User: A phenylalanine capping a leucine-rich helix stands out in this site on the perlucin-like protein of Sabethini. I have the target and an 80-residue minibinder.

Target: MHFTVYLSSLLLLAITSFGQNGIPFNVGRFNKYVVINNRVNYFEAWRGCQYYGQQLASITTREENEILRELLDMPEHANHTYWIAGTDVGRKGSWIWITNNEPVVLFTNWGHVGPDMSQRQNCMTVGRFADDRTMWDDVECDQNMYFICERIPRKPIRYVS

Starting binder: SDEDEDAVQEFADKLSRSKDIADISIAYVRSAGGSAKLLAFLESHMEPMKAAMKRGNYNEALILFKITARAFFEFLRAQQ

Modelled complex:
Amino acid sequence: MHFTVYLSSLLLLAITSFGQNGIPFNVGRFNKYVVINNRVNYFEAWRGCQYYGQQLASITTREENEILRELLDMPEHANHTYWIAGTDVGRKGSWIWITNNEPVVLFTNWGHVGPDMSQRQNCMTVGRFADDRTMWDDVECDQNMYFICERIPRKPIRYVS
Amino acid sequence: SDEDEDAVQEFADKLSRSKDIADISIAYVRSAGGSAKLLAFLESHMEPMKAAMKRGNYNEALILFKITARAFFEFLRAQQ
């Protein structure tokens, strides 16, 4: 057996040993979000999360924002901007989370300038503002950014007597 | 629960073995003449993978491993 065939087999066995679900439920608050170090445009990020069995991250509560803050402040995630799920491509000024198709209205965290109705900046990022890396910025969707995915929740199977 | 803790430990053990395989794969890419750009890409994902494992960010670590494995397979395909 050639070494490359052996090594390829080990990698494939390792990948398949995790199954399709990823991690078990109830594993750590940080397992909600995943930083992906691959610079792509917004639509590629959206599809990229799905490729890994995840979805582009939405930030819908203050509690989720604090989890994100702790993640972004880690040294391995410093100094970059990241796509998240917010977009107004369907209707300028009407921001939604692409992941759940809900309006961005109850919790917002726009940065110091906020979204600009006169620009072609239809996709949402985090990480630009050094004073608060969780603040949102609107940018052109064609830019290449790293991106953040979130775990898709699954309900546990329960037996009812 | 004890079942959740066992599942988490089994997942962490799989990740540790996977990281070892990825490290060997990167060493192979280096010895086989992989470009500096490819090696930088691979290393840029392994450093956060190790950090994620230490912090218990196992979902992040798994996906970083898959990115590394995909790039390794692409390297091997290009050598054919």

How should I read the outcomes?

Advisor: Structures and binding outcomes alike are computational estimates, and none has been measured. Substitutions are always in the binder, and the residues they touch belong to the target.

User: What happens with leucine in place of Ala7 and glycine in place of Arg55?

Advisor: Ala7 grazes the target's Pro24, while Arg55 lies against Met74 and forms a salt bridge with Glu76. Predicted affinity is far lower, with no reliable pose. Glycine removes a contacting side chain and may loosen the binder's second helix, though leucine could contribute.

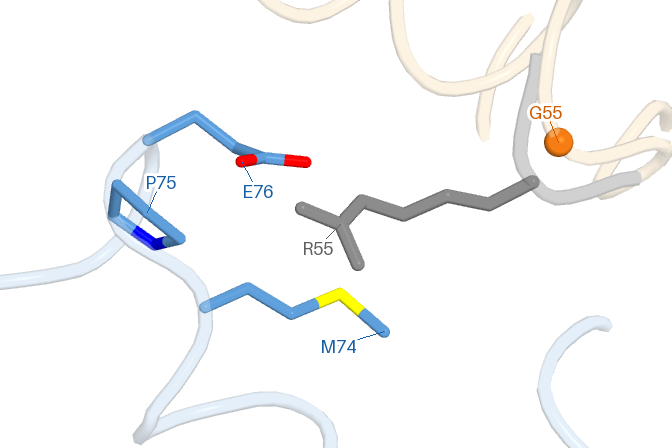
Glycine in place of Arg55 on the earlier pose, near Met74 and Glu76, with the old side chain gray, the new residue orange and target residues blue. Here and below, any dashes link polar atoms that lie close in one sampled model; a bond that most other predictions lack is treated as absent in the text.

User: And isoleucine in place of Asp4, with valine in place of Leu62?

Advisor: Asp4 has no lasting contact; Leu62 rests on the target's Phe18. The modelled interaction gets much weaker, and the binder finds no convincing placement. Valine may be too short to cover that ring. The starting design stays.

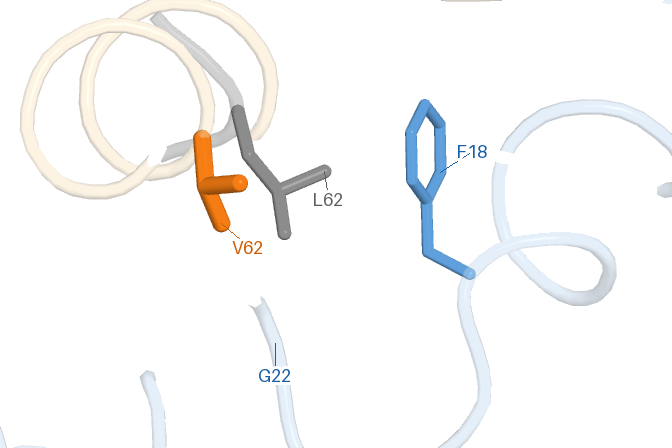
Valine in place of Leu62 on the earlier pose, near Phe18 and Gly22.

User: What about valine in place of Phe11 and serine in place of Ala51?

Advisor: Phe11 touches the target's Phe18, Gly22, Ile23 and Pro24, and Ala51 touches Glu76. This mutant is superior by the score and becomes the best design so far. Val11 meets Ile23 and Val27, and Ser51 hydrogen-bonds to Glu76. The binder's Gly56 gains a backbone hydrogen bond with Arg29, while Arg55 loses its salt bridge. The smaller valine may let the target's loop settle closer, but either substitution could be responsible.

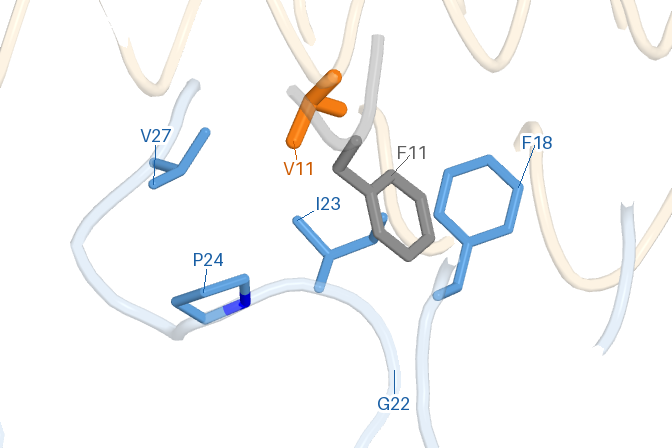
Valine in place of Phe11, near Phe18, Ile23 and Val27.

User: From there, glutamine in place of both Arg70 and Leu76?

Advisor: Arg70 leans on the target's Tyr51, and Leu76 on Thr4. Predicted affinity is higher, so both glutamines join Val11 and Ser51 in the best design so far. Gln70 adds a hydrogen bond to Tyr51; Gln76 contacts Thr4 and Val5 and hydrogen-bonds to Ser8. Long, neutral amides probably suit these hydroxyl-bearing patches, although their contributions cannot be separated.

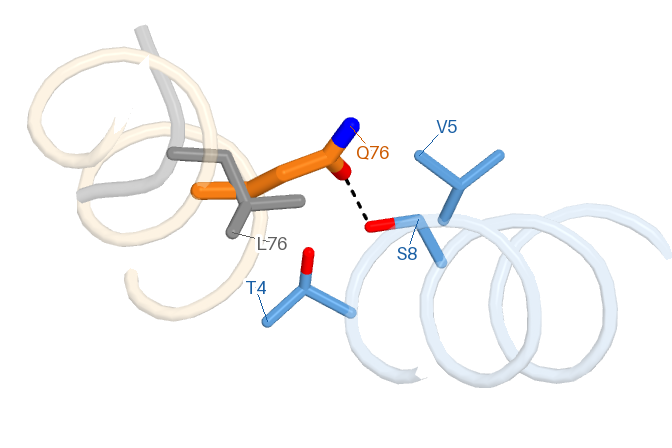
Glutamine in place of Leu76, near Thr4, Val5 and Ser8.

User: Glutamate in place of Tyr28, together with arginine in place of Tyr58?

Advisor: Tyr28 covers the target's Phe3, Thr4 and Leu7; Tyr58 covers Ile23, Val27 and Gly28. The pair is predicted to diminish binding sharply, and no dependable pose emerges. Both patches are largely nonpolar, so charged groups are probably poor replacements for rings.

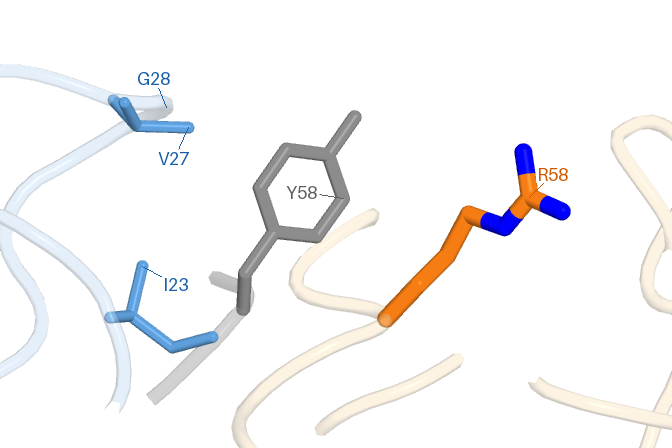
Arginine in place of Tyr58 on the earlier pose, near Ile23, Val27 and Gly28.

User: How about serine in place of Ala69 and valine in place of Phe73?

Advisor: Ala69 touches the target's Leu11, and Phe73 spans Ser8, Leu11, Leu12 and Ile15. By the score, this mutant is far inferior. Ser69 still meets Leu11, but Val73 only brushes Ser8. Lost hydrophobic cover on the target's helix is the likeliest cause.

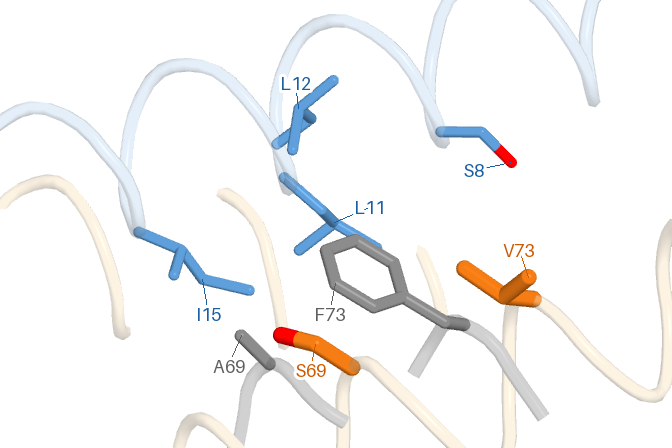
Valine in place of Phe73 and serine in place of Ala69, near Ser8, Leu11, Leu12 and Ile15.

User: What of aspartate in place of Glu47 and tyrosine in place of Phe72?

Advisor: Glu47 makes no persistent contact, whereas Phe72 sits against the target's Thr4, Leu7, Ser8 and Leu11. Predicted affinity is much lower. The binder adopts another pose, where neither new residue keeps hold of the target. Perhaps the original site cannot accommodate tyrosine's hydroxyl.

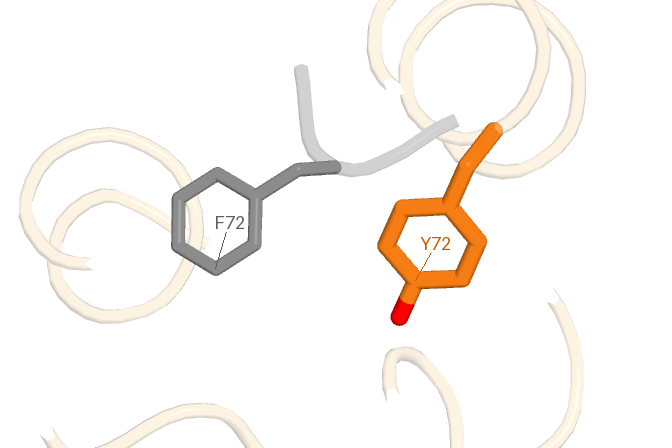
Tyrosine in place of Phe72, with the old binder overlaid on the new pose and no target residue near enough to draw.

User: Suppose we have lysine in place of Ala7 and asparagine in place of Gln76?

Advisor: Ala7 now skims the target's Val27; Gln76 touches Thr4 and Val5 and hydrogen-bonds to Ser8. The modelled interaction gets weaker. Lys7 likewise skims Val27, while Asn76 hydrogen-bonds to Thr4 but loses Val5 and Ser8. The shorter amide seems to lack the reach.

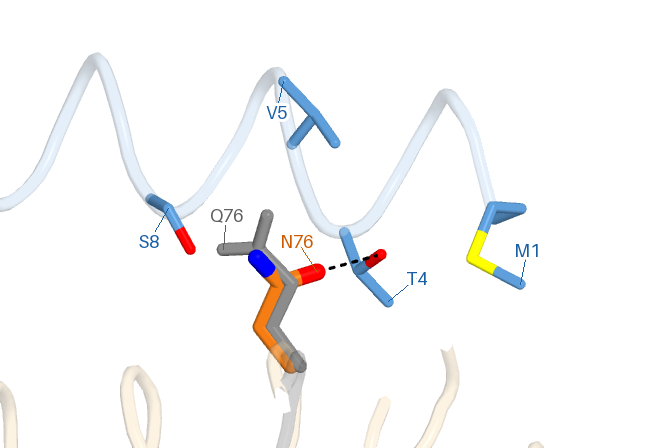
Asparagine in place of Gln76, near Thr4, Val5 and Ser8.

User: And glutamate in place of Lys66, with asparagine in place of Glu74?

Advisor: Lys66 lies on the target's Ile15, and Glu74 hardly reaches Tyr51. These substitutions are predicted to diminish binding greatly. Asn74 gains a hydrogen bond to Tyr51, but Glu66 only grazes Ile15, Gln54 and Arg151. Lysine's longer hydrocarbon stem may cover Ile15 better, a loss the new bond apparently cannot offset.

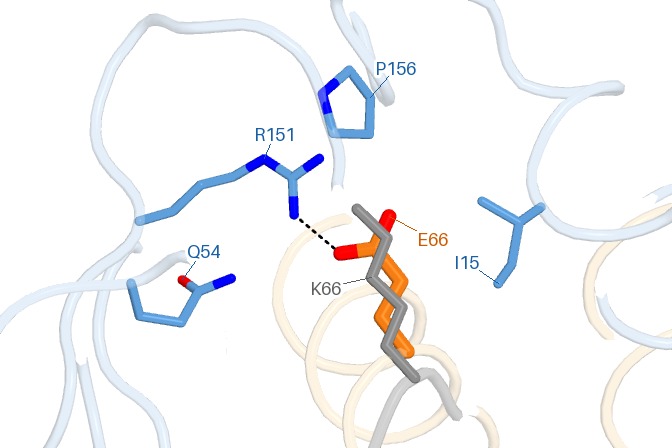
Glutamate in place of Lys66, near Ile15, Gln54 and Arg151.

User: What about serine in place of Ala7 and glutamine in place of Ile67?

Advisor: Ala7 is at the edge of the target's Val27, and Ile67 nestles against Ile36 and Tyr52. The modelled interaction gets far weaker. Ser7 remains peripheral, and Gln67 keeps Tyr52 but loses Ile36. The binder's Ser44 and His45 also lose their hydrogen bonds to Asn37, although Arg55 regains its salt bridge. A hydrophobic residue at 67 may help seat this region.

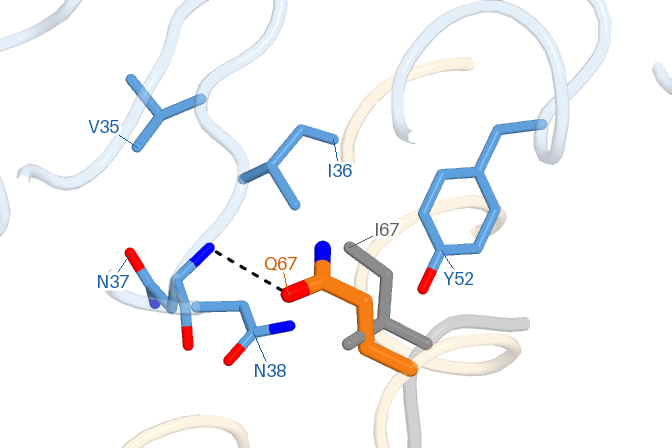
Glutamine in place of Ile67, near Ile36, Asn37 and Tyr52.

User: Phenylalanine in place of Tyr28, plus serine in place of Pro48?

Advisor: Tyr28 rests on the target's Phe3, Thr4 and Leu7, and Pro48 on Glu76. The mutant is inferior by the score. Phe28 keeps the same partners, while Ser48 leaves Glu76 and just brushes Asn37 and His77. The binder's Ile67 also loses Ile36. Proline may shape the second helix usefully, though tyrosine's hydroxyl could matter too.

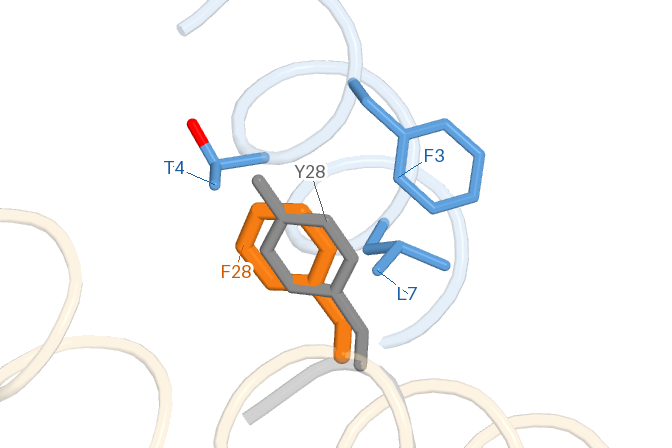
Phenylalanine in place of Tyr28, near Phe3, Thr4 and Leu7.

User: How do glycine in place of Ser51 and isoleucine in place of Ala69 fare?

Advisor: Ser51 hydrogen-bonds to the target's Glu76, and Ala69 touches Leu11. Predicted affinity is far lower, and the placement becomes uncertain. Glycine gives up the hydroxyl, while isoleucine may crowd a space that alanine fits.

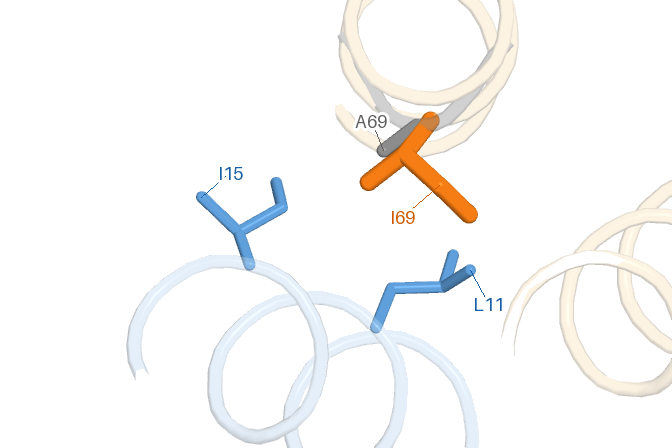
Isoleucine in place of Ala69 on the earlier pose, near Leu11 and Ile15.

User: And asparagine in place of Asp4, with glutamate in place of Ile24?

Advisor: Asp4 scarcely meets the target's Asn26, and Ile24 scarcely meets Leu7. The score rates this mutant far inferior, with no trustworthy pose. Such faint contacts do not explain it; a charge at 24 might disturb the binder's own packing.

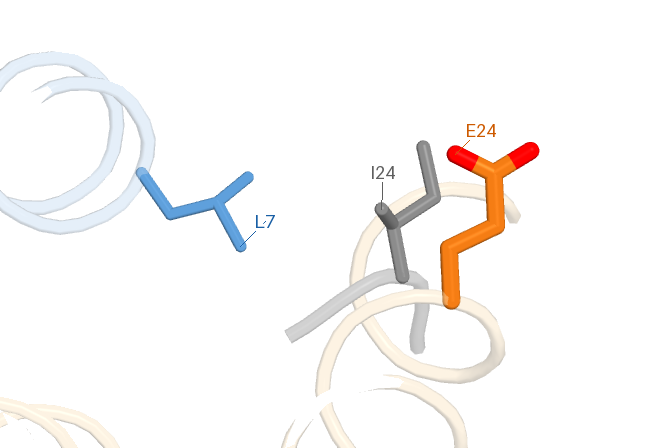
Glutamate in place of Ile24 on the earlier pose, near Leu7.

User: What happens with arginine in place of Pro48 and leucine in place of Phe72?

Advisor: Pro48 contacts the target's Glu76; Phe72 contacts Thr4, Leu7, Ser8 and Leu11. Together the substitutions are predicted to diminish binding. Arg48 hydrogen-bonds to the backbone of Val35, but the binder's Ser44 loses its bond to Asn37, and Leu72 retains only Leu11. Leucine probably covers too little of the helix.

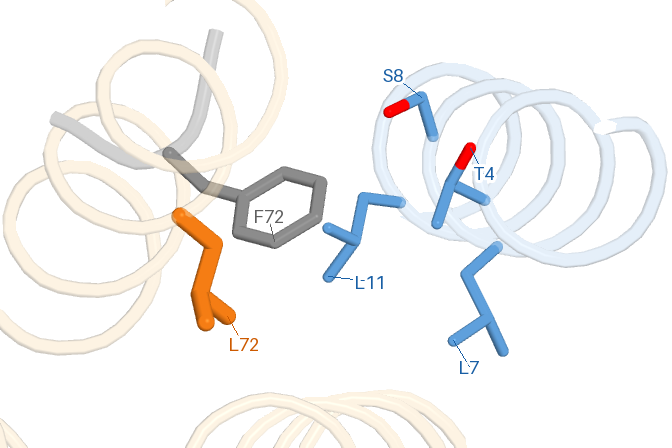
Leucine in place of Phe72, near Thr4, Leu7, Ser8 and Leu11.

User: Tryptophan in place of Phe41, and leucine in place of Asn57?

Advisor: Phe41 leans on the target's Asn38, and Asn57, in a binder loop, on Asn31. Predicted affinity is lower. Trp41 has no stable partner, while Leu57 shifts to Arg29 and Met74. The bigger ring may fit poorly, or leucine may alter the loop.

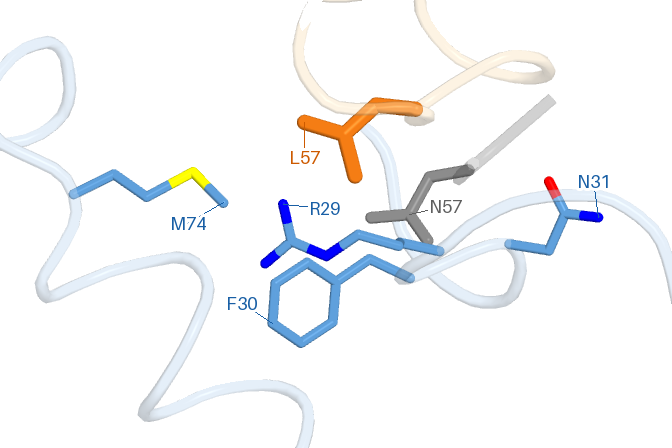
Leucine in place of Asn57, near Arg29, Asn31 and Met74.

User: What about tyrosine in place of Lys14 and asparagine in place of Phe73?

Advisor: Lys14 lies along the target's Ser17 and Phe18, hydrogen-bonding to the Ser17 backbone. Phe73 covers Ser8, Leu11, Leu12 and Ile15. The modelled interaction gets much weaker, and no credible pose results. As with valine, losing the ring at 73 is a plausible cause, but Lys14 is gone too.

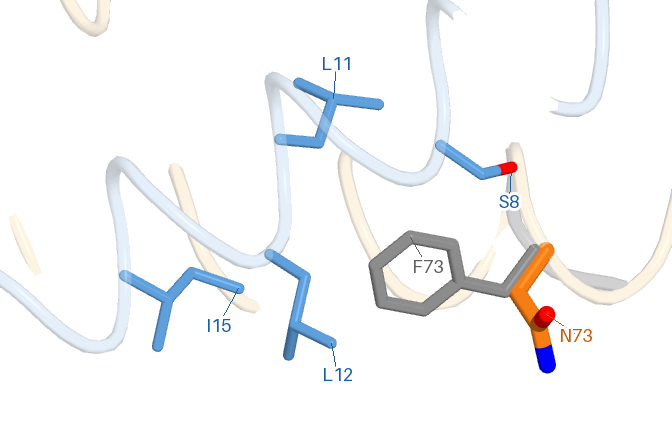
Asparagine in place of Phe73 on the earlier pose, near Leu11, Leu12 and Ile15.

User: And lysine in place of Ser18, with methionine in place of Phe65?

Advisor: Ser18 grazes the target's Ala14 and Phe18, while Phe65 presses against Leu11, Ala14 and Ile15. This pair is predicted to diminish binding severely, leaving the pose unresolved. Flexible methionine may not replace a rigid ring, and lysine may lack room.

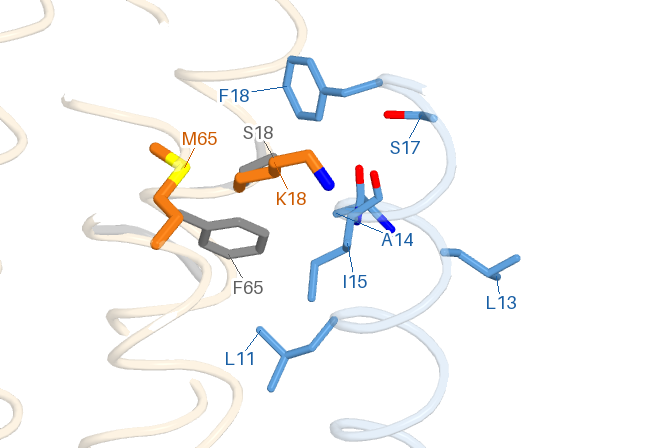
Methionine in place of Phe65 and lysine in place of Ser18 on the earlier pose, near Leu11, Ala14, Ile15 and Phe18.

User: How about arginine in place of Pro48 with histidine in place of Tyr58?

Advisor: Pro48 touches the target's Glu76, and Tyr58 spans Ile23, Val27 and Gly28. Predicted affinity is much lower. Arg48 again bonds to the Val35 backbone, the binder's Ser44 and His45 lose their bonds to Asn37, and His58 keeps only Ile23. Arg48 accompanied a smaller drop earlier, which suggests that the smaller, more polar ring at 58 is costly.

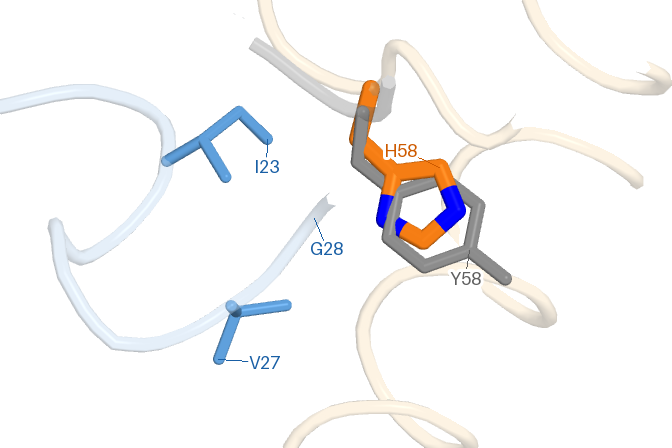
Histidine in place of Tyr58, near Ile23, Val27 and Gly28.

User: Which design is best overall?

Advisor: The one carrying Val11, Ser51, Gln70 and Gln76. It is far superior to the start by the score, and its interface is predicted with confidence.

Final binder: SDEDEDAVQEVADKLSRSKDIADISIAYVRSAGGSAKLLAFLESHMEPMKSAMKRGNYNEALILFKITAQAFFEFQRAQQ

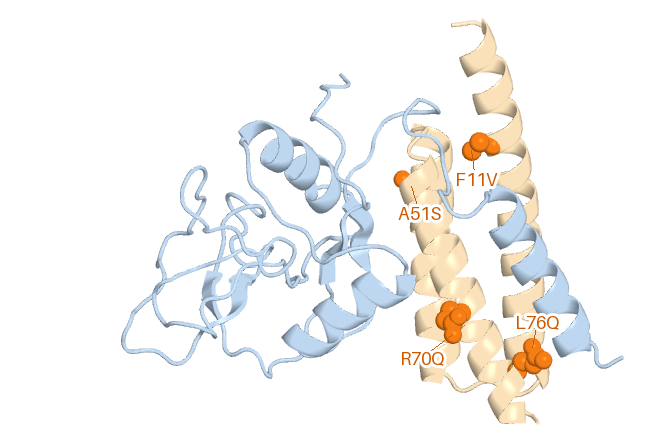
The final complex, with the target pale blue, the binder pale orange and side chains that differ from the start as orange spheres.

User: What does this target want from a binder?

Advisor: The predictions favor broad hydrophobic cover of the target's first helix, from the binder's Phe65, Phe72 and Phe73, with a small Ala69 among them and Tyr28 and Leu62 toward either end. Binder Tyr58 and Val11 suit the target's Ile23 and Val27, and binder Ile67 suits Ile36 and Tyr52.

At the margins, they favor neutral hydrogen-bonding side chains: binder Ser51 for the target's Glu76, Gln70 for Tyr51 and Gln76 for Ser8. Keeping the binder's Lys14, Pro48 and Lys66 also looks prudent.

They disfavor shrinking the aromatic side chains, adding a hydroxyl at binder position 72, shortening the amide at 76, or putting charged or polar groups in place of those covering nonpolar patches. Because the substitutions come in pairs, each single-position preference remains an inference.